The starting design was a 71-residue minibinder modelled against PqqD, a bacterial protein of pyrroloquinoline quinone biosynthesis.

Target sequence: MDPTPTGTTRTTSGTRPFVEVSGTDRPRLARHVRLAYSRTRQRPVLLHPETVVVLNGSGAEILKLCDGRHTVAEIMAELGTRYESVPDDQVRRFLARLVARRWVELADG

Starting binder sequence: GINPFGREPSKEETIELWVEYMEDLLNDPSASKKEKRIQLKNSYILMKRYDKKDPNYIKLSAIVKKIKKLL

Backbone model:
């Protein structure tokens, strides 16, 4: 069992990375990643040089707010104006997966 | 509630989506030269994973050449 350090993200090469995302982190799409829309799939897509992810609409809305200037807490507050409920763990898990893949970067403001 | 996760496409769907994106980039007059240069570099990285005879590799290569002429 690997300990989870506080603060910045960590990865290890022998195990599936675990990333902790806090409400005070300020996520941003990594430089080589783009949010786009597929006309043929009628879905937002997240493009990375090695692969693509087809997103749900809420995934795109989260990432549009990931500009390095909003905290995760602020993102959840904004999403709360658009959706009936915004479970904290679902937003954090989504971002954590993308940070683990280095598609999203975290900064503390 | 929300469900932000999507799905990871197949290897072939991946290049199909990339071709579509690069077509849109080619035809977008508001796209900056900086963005075009970044995505050309990314396209070459992606293309290494595909056979040069793949129809989508051929399409992407053609689009890349057109974008290069705009730069």
């Amino acid at each position: 069992m690997d300990p989870t350090p506080t603060g910045t993200t960590r990865t290890t090469s022998g195990t599936r990375p675990f990333v902790e995302v806090s409400g005070t982190d300020r996520p941003r799409l990594a430089r080589h990643v783009r949010l786009a829309y597929s006309r043929t799939r009628q879905r937002p897509v997240l493009l990375h040089p090695e692969t693509v992810v087809v997103l749900n609409g809420s995934g795109a809305e989260i990432l549009k707010l990931c500009d390095g200037r909003h905290t995760v807490a602020e993102i959840m507050a904004e999403l709360g104006t658009r959706y009936e409920s915004v479970p904290d763990d679902q937003v954090r898990r989504f971002l954590a997966r993308l940070v683990a893949r280095r598609w999203v970067e975290l900064a503390d403001g | 509630g929300i469900n932000p996760f999507g799905r990871e496409p197949s290897k072939e769907e991946t290049i199909e989506l990339w071709v579509e994106y690069m077509e849109d980039l080619l035809n977008d007059p508001s796209a900056s030269k900086k963005e075009k240069r970044i995505q050309l570099k990314n396209s070459y990285i992606l293309m290494k994973r595909y056979d040069k005879k793949d129809p989508n590799y051929i399409k992407l290569s053609a689009i890349v050449k057109k974008i290069k002429k705009l730069l």

The binder's N-terminal loop lay against the target's helices, near Ile62 and Phe94, and a short strand ran beside target Val54. Its first helix set Leu17, Trp18 and Tyr21 on the target's strands, while Glu13, Glu16, Glu20 and Asp24 faced the target loop bearing Arg39 and Arg41. Its second helix reached target His32, Arg34, Pro49 and Glu50. The structures and binding effects described here, however plausible, were computed rather than measured.

Each round made one change to the parent, the best design up to that point. In the first, D24I probably left the binder holding the target far less tightly. Asp24, on the first helix, had formed a salt bridge with target Arg39, which isoleucine cannot do. The variant could not be placed reliably on the target, so the importance of that charge pair remained an inference.

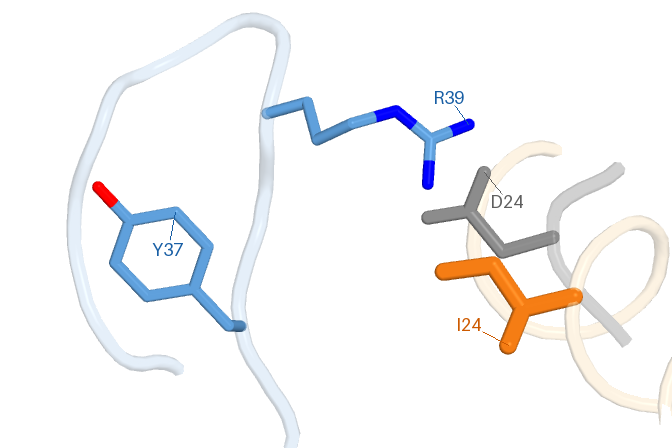
D24I near target Tyr37 and Arg39, with the old side chain in gray, the new one in orange and target residues in blue. Each close-up shows one of several predicted models, with close polar atoms joined by dashes; the discussion ignores those that don't recur across predictions.

K41E, when placed in the parent, shifted predicted binding favorably. Lys41, on the binder's second helix, had made no lasting contact, and the glutamate only grazed target His32. Reversing the charge may have suited this arginine-rich side of the target, since electrostatic attraction does not require close packing. The variant became the parent.

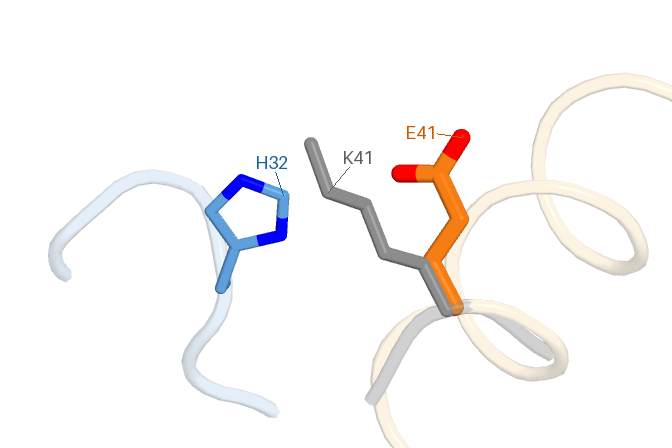
K41E beside target His32.

Relative to that parent, E13W made the modelled interaction much weaker. Glu13, on the binder's first helix, had both packed against target Arg41 and formed a salt bridge with it. Tryptophan kept the packing and reached target Val54, but the salt bridge disappeared, as did the packing of binder Pro4 on target Ile62 and binder Arg7 on Val54. Extra surface was apparently a poor substitute for charge.

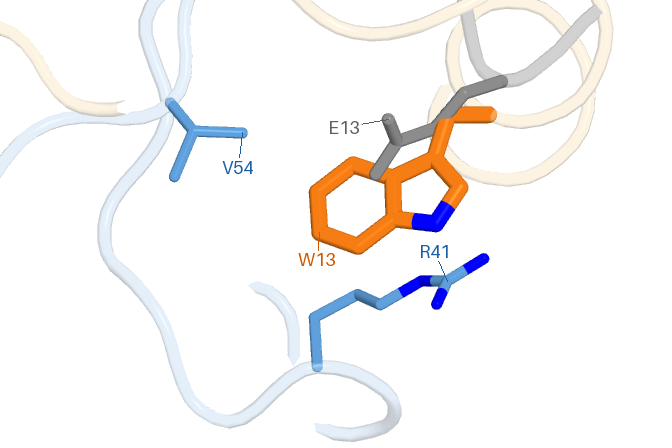
E13W with target Arg41 and Val54.

The predicted grip of the Q39P variant loosened. Both glutamine and proline merely brushed target Arg34, but the binder's N-terminal loop lost contacts with target Ser58, Ile62 and Tyr83. Proline lacks the backbone hydrogen that a helix uses for bonding, so it may have disturbed the second helix and, through it, the binder's seating.

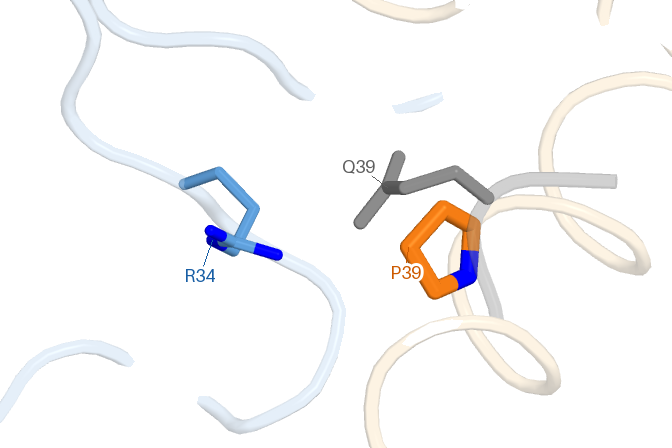
Q39P next to target Arg34.

Versus the parent, the P4L variant was probably the weaker binder. Pro4, in the binder's N-terminal loop, had rested on target Ile62 and Phe94. Leucine kept these and added target Ser58, Gln90 and Val91, while binder Glu20 stopped packing against target Arg39. The wider contact brought no benefit, perhaps because proline's rigidity had helped shape the loop.

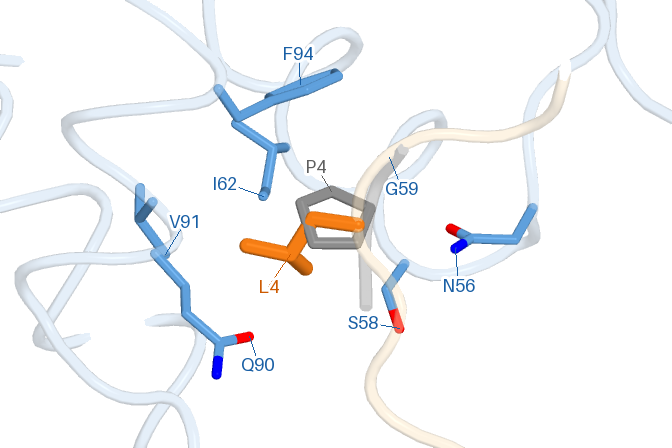
P4L among target Ser58, Ile62, Gln90, Val91 and Phe94.

R7A was predicted to make the design bind worse. Arg7, in the binder's short strand, had lain against target Val54 and shared a backbone hydrogen bond with it. Alanine hardly reached Val54, and binder Gly6 took over the backbone pairing. Removing a positive charge near target Arg41 might have been expected to help, but the lost packing seemed to matter more.

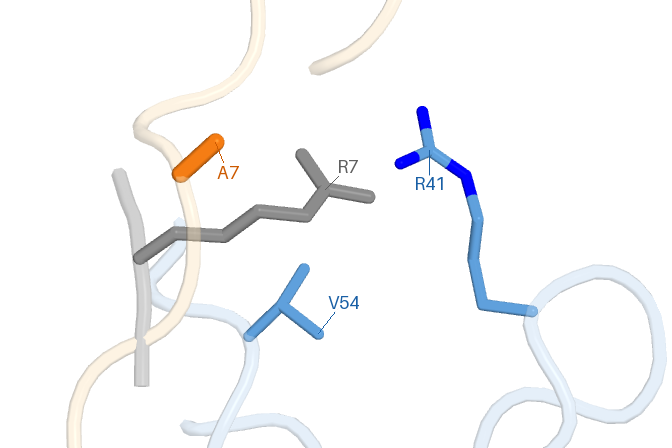
R7A with target Arg41 and Val54.

R7L, at the same position, probably left the binder attached far less tightly. Although larger than alanine, leucine also made only glancing contact with target Val54, and this time no neighbor picked up the backbone hydrogen bond. That difference could explain the heavier penalty, and it suggested that hydrophobic bulk alone could not maintain the strand pairing.

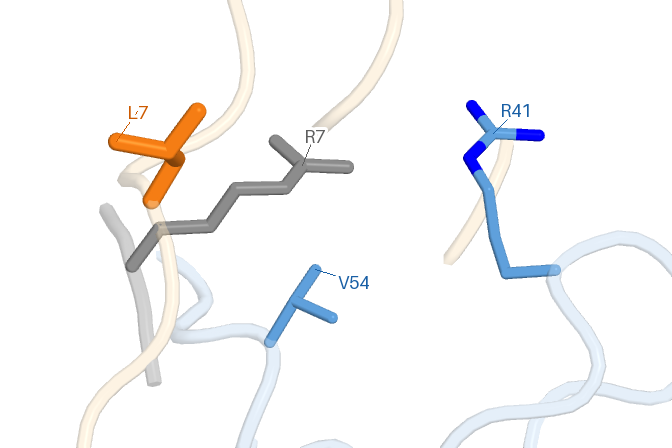
R7L with target Arg41 and Val54.

Introducing G1H shifted computed binding unfavorably. The binder's terminal glycine had skimmed target Ser85 and Pro87, whereas histidine hydrogen-bonded to target Gln90. Binder Trp18 and Arg49 also gained contacts around target Pro49, while binder Ile2 left target Tyr83. These mostly added contacts did not explain the result.

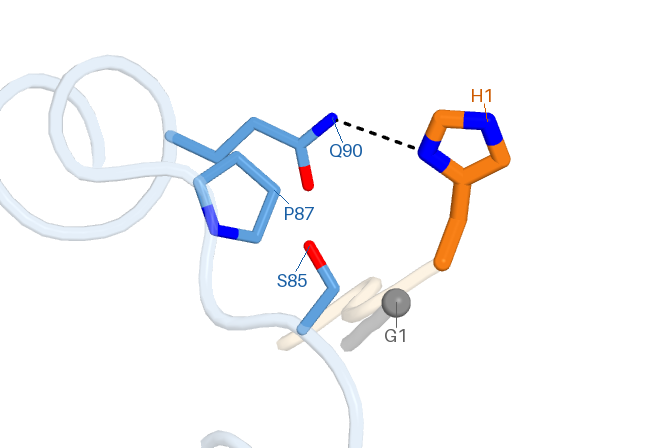
G1H near target Ser85, Pro87 and Gln90.

Compared with the parent, E13Q made the predicted interaction much weaker. Glutamine, close to glutamate in size but neutral, still leaned on target Arg41 without forming the salt bridge. Binder Arg7 also lost its hold on target Val54, with the backbone bond passing to binder Gly6. Together with E13W, this pointed to a need for negative charge at position 13.

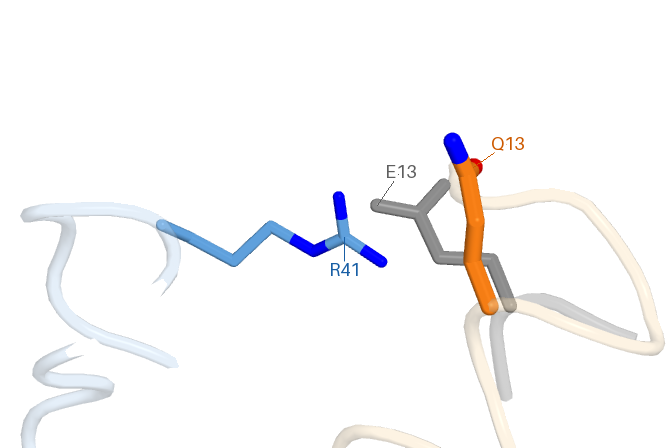
E13Q beside target Arg41.

With I38W, the binder's modelled grip loosened. Ile38, on its second helix, had been at the very edge of contact with target His32 and Arg34. Tryptophan settled against target Arg31 and His32, but binder Ile2 lost target Tyr83 and binder Asn3 lost its hydrogen bond to target Ser58. Accommodating the large ring may have compromised the fit elsewhere.

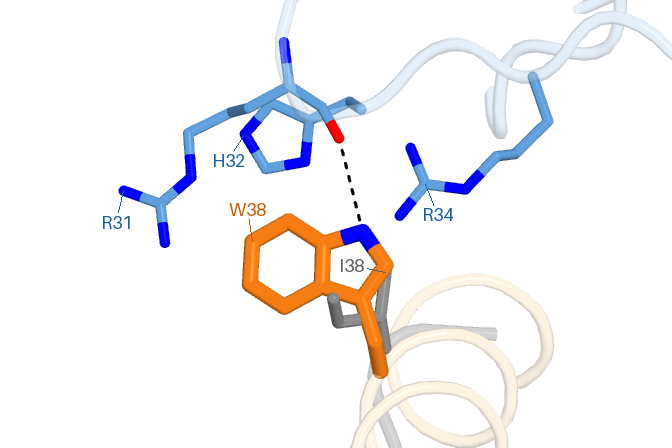
I38W with target Arg31, His32 and Arg34.

Against the parent, the E20L variant was probably a much weaker binder. Glu20, on the first helix, had hydrogen-bonded to target Ser38 and Thr40 and to the backbone of Arg39 and Thr40, besides forming a salt bridge with Arg39. Leucine can supply none of these polar bonds. No dependable bound arrangement emerged, consistent with the carboxylate serving as an anchor.

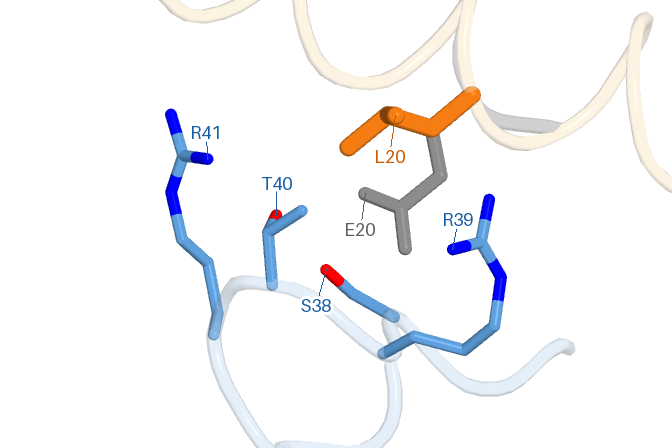
E20L, with the variant laid onto the parent's pose, near target Ser38, Arg39, Thr40 and Arg41.

R49Y was predicted to make the design bind far worse. From the binder's second helix, Arg49 had packed against target Glu50 and hydrogen-bonded to its backbone. Tyrosine scarcely met that residue. Binder Leu46 gained packing on target Pro49, while binder Arg7 lost its packing on target Val54. A long, positive hydrogen-bond donor seemed better suited to this acidic spot than an aromatic ring.

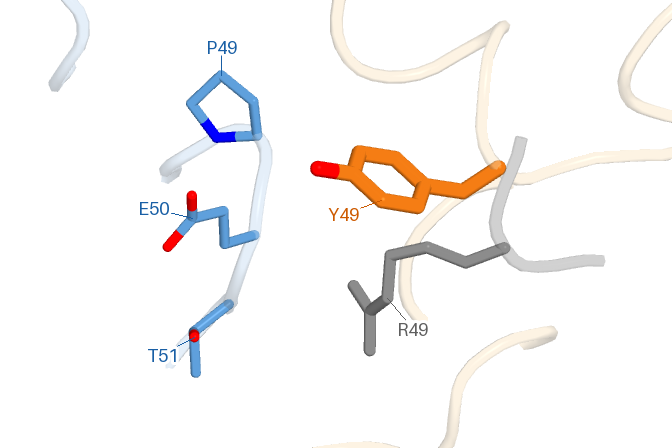
R49Y beside target Pro49, Glu50 and Thr51.

N42Q probably left the binder holding on less tightly. Asn42, also on the second helix, had hydrogen-bonded to both the backbone and side chain of target His32. Glutamine retained the packing against target Pro49 but lost those bonds, and new packing by binder Trp18 did not compensate. The extra methylene likely put the amide out of position.

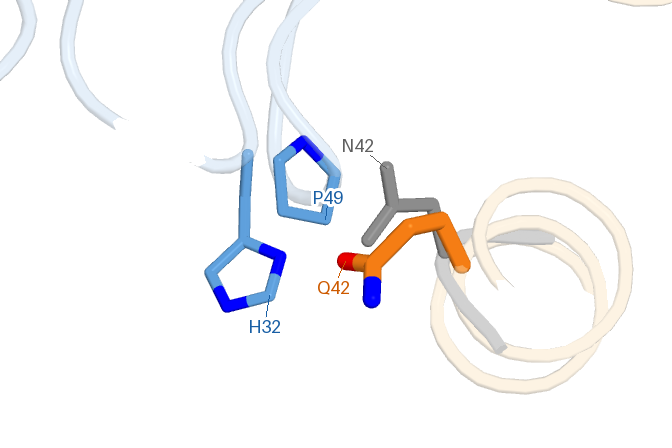
N42Q with target His32 and Pro49.

N3G, placed in the parent, moved predicted binding in a favorable direction. The backbone of binder Asn3 had bonded to target Asn56 and Ser58, whereas glycine only brushed target Arg97. The loop rearranged: binder Ile2 traded target Ser58 and Tyr83 for Val53 and Phe94, and binder Pro4 left target Ile62 and made a backbone hydrogen bond to Asn56. Glycine's flexibility may have let the isoleucine find a more hydrophobic seat. The new parent carried K41E and N3G.

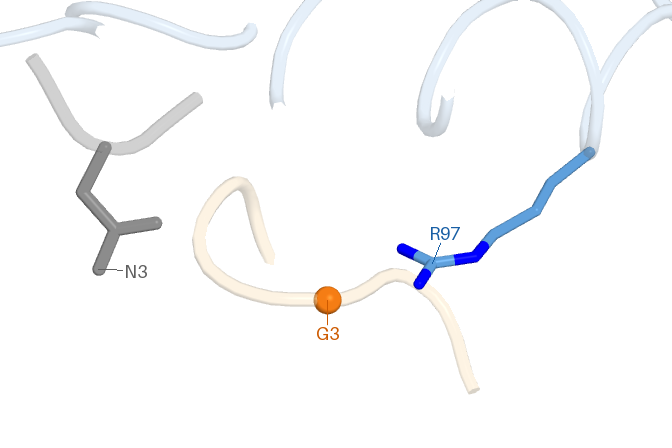
N3G near target Arg97, with the earlier binder laid onto the variant's pose.

Relative to this parent, L17V made the computed interaction neither clearly stronger nor weaker. Leu17, on the binder's first helix, had rested against target Arg41 and Val52. Valine kept both and added target Val45, though binder Glu20 lost its packing on target Thr40. Either aliphatic side chain seemed adequate, and leucine stayed.

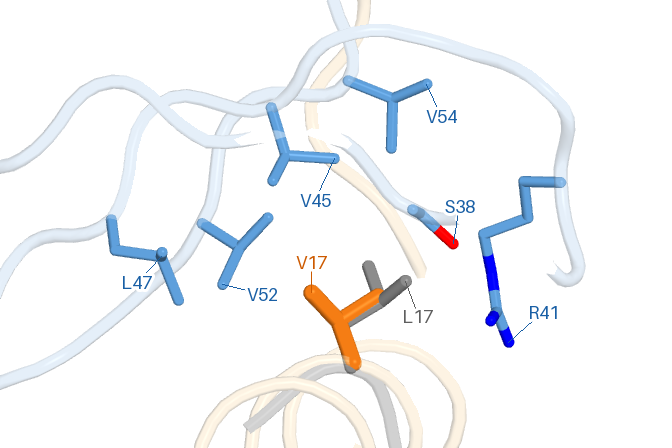
L17V among target Arg41, Val45, Leu47, Val52 and Val54.

The Y21H variant's expected grip stayed about the same. Tyr21, on the binder's first helix, had covered target Ala36 and Leu47. Histidine kept only Leu47, while binder Ile38 gained contact with target Arg34. The smaller ring apparently sufficed, but the change was not carried forward.

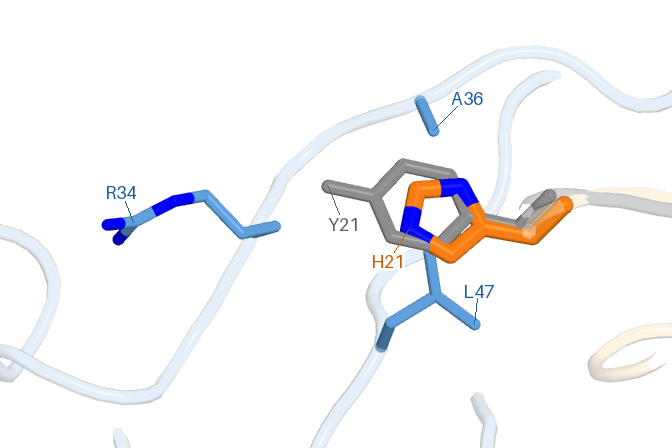
Y21H with target Arg34, Ala36 and Leu47.

Versus the parent, the I45Y variant was probably about as good a binder. Ile45, on the second helix, had sat against target Pro49. Tyrosine preserved this and added packing and a hydrogen bond to target Glu50. A new hydrogen bond often just replaces one made with water, which may be why it gained nothing evident. The parent kept isoleucine.

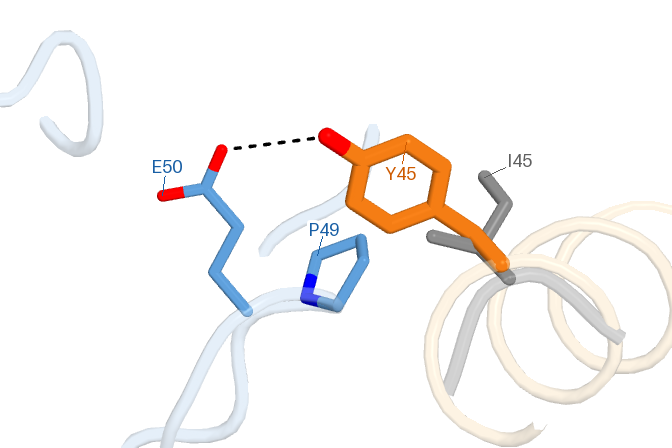
I45Y beside target Pro49 and Glu50.

P9T was predicted to make the design bind better. Pro9, just after the binder's short strand, had packed against target Val52 and Val54. Threonine gave up Val54 but stayed on Val52, bonding to that residue's backbone through both its own backbone and its side chain. Binder Thr14 also gained a hydrogen bond to target Thr51, and binder Asn42 packed against target His32. With a backbone NH and a hydroxyl that proline lacks, threonine plausibly extended the strand pairing. This variant became the parent.

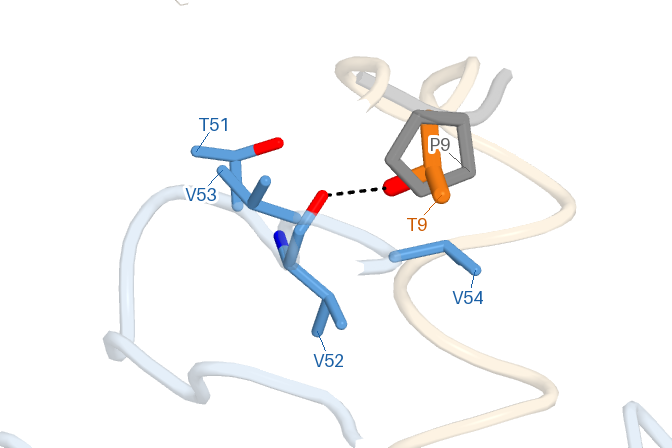
P9T alongside target Thr51, Val52, Val53 and Val54.

Y21H, tried again in this background, probably left binding about as tight as before. Binder Tyr21 now touched target Arg34 as well as Ala36 and Leu47. Histidine again kept only Leu47, and the bond from binder Thr14 to target Thr51 was lost, suggesting that the missing contacts contributed little. Tyrosine was retained.

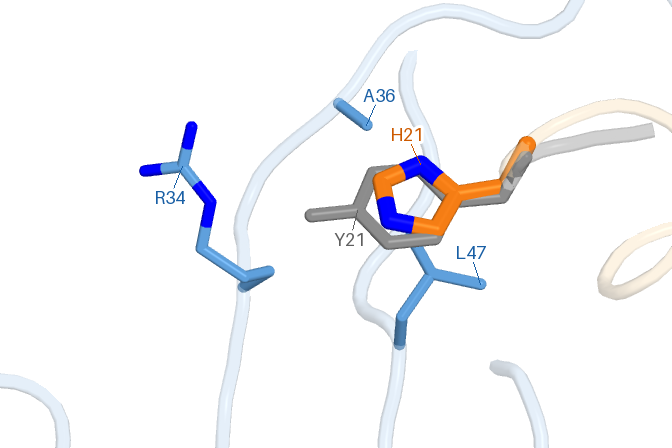
Y21H in the Thr9 background, with target Arg34, Ala36 and Leu47.

The best design of the series combined N3G, P9T and K41E. It was predicted to bind far better than the starting design, and its interface was modelled with confidence. In that model, binder Glu41 formed a salt bridge with target Arg31, and binder Phe5 nestled among target Ile62, Val86, Val91 and Phe94.

Final binder sequence: GIGPFGRETSKEETIELWVEYMEDLLNDPSASKKEKRIQLENSYILMKRYDKKDPNYIKLSAIVKKIKKLL

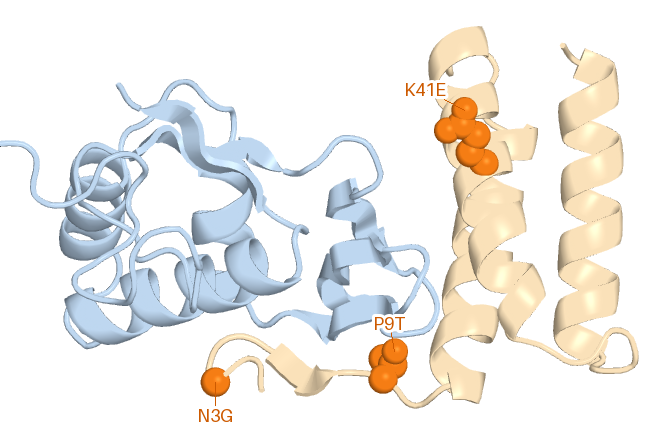
The whole final complex, with the target in pale blue, the binder in pale orange and the side chains that differ from the start as orange spheres.

Overall, the predictions favored a binder that met this target's arginines with acidic side chains: Glu13 for target Arg41, Glu20 and Asp24 for the loop around target Arg39, and Glu41 near target Arg31. They favored backbone pairing with target Val52 and Val54, supported by binder Thr9 and Arg7, and an N-terminal loop with Gly3 and Pro4 that seated Ile2 and Phe5 around target Phe94. On the second helix, they preferred the short amide of Asn42 for target His32 and the long donor Arg49 for target Glu50. Binder positions 17, 21 and 45 were more tolerant, accepting a smaller aliphatic group, a smaller ring and a tyrosine, respectively. The changes to avoid were removing the acidic anchors, putting alanine or leucine at position 7, placing proline in the second helix, and adding bulk at positions 1, 4 or 38, where extra contact came with weaker predicted binding.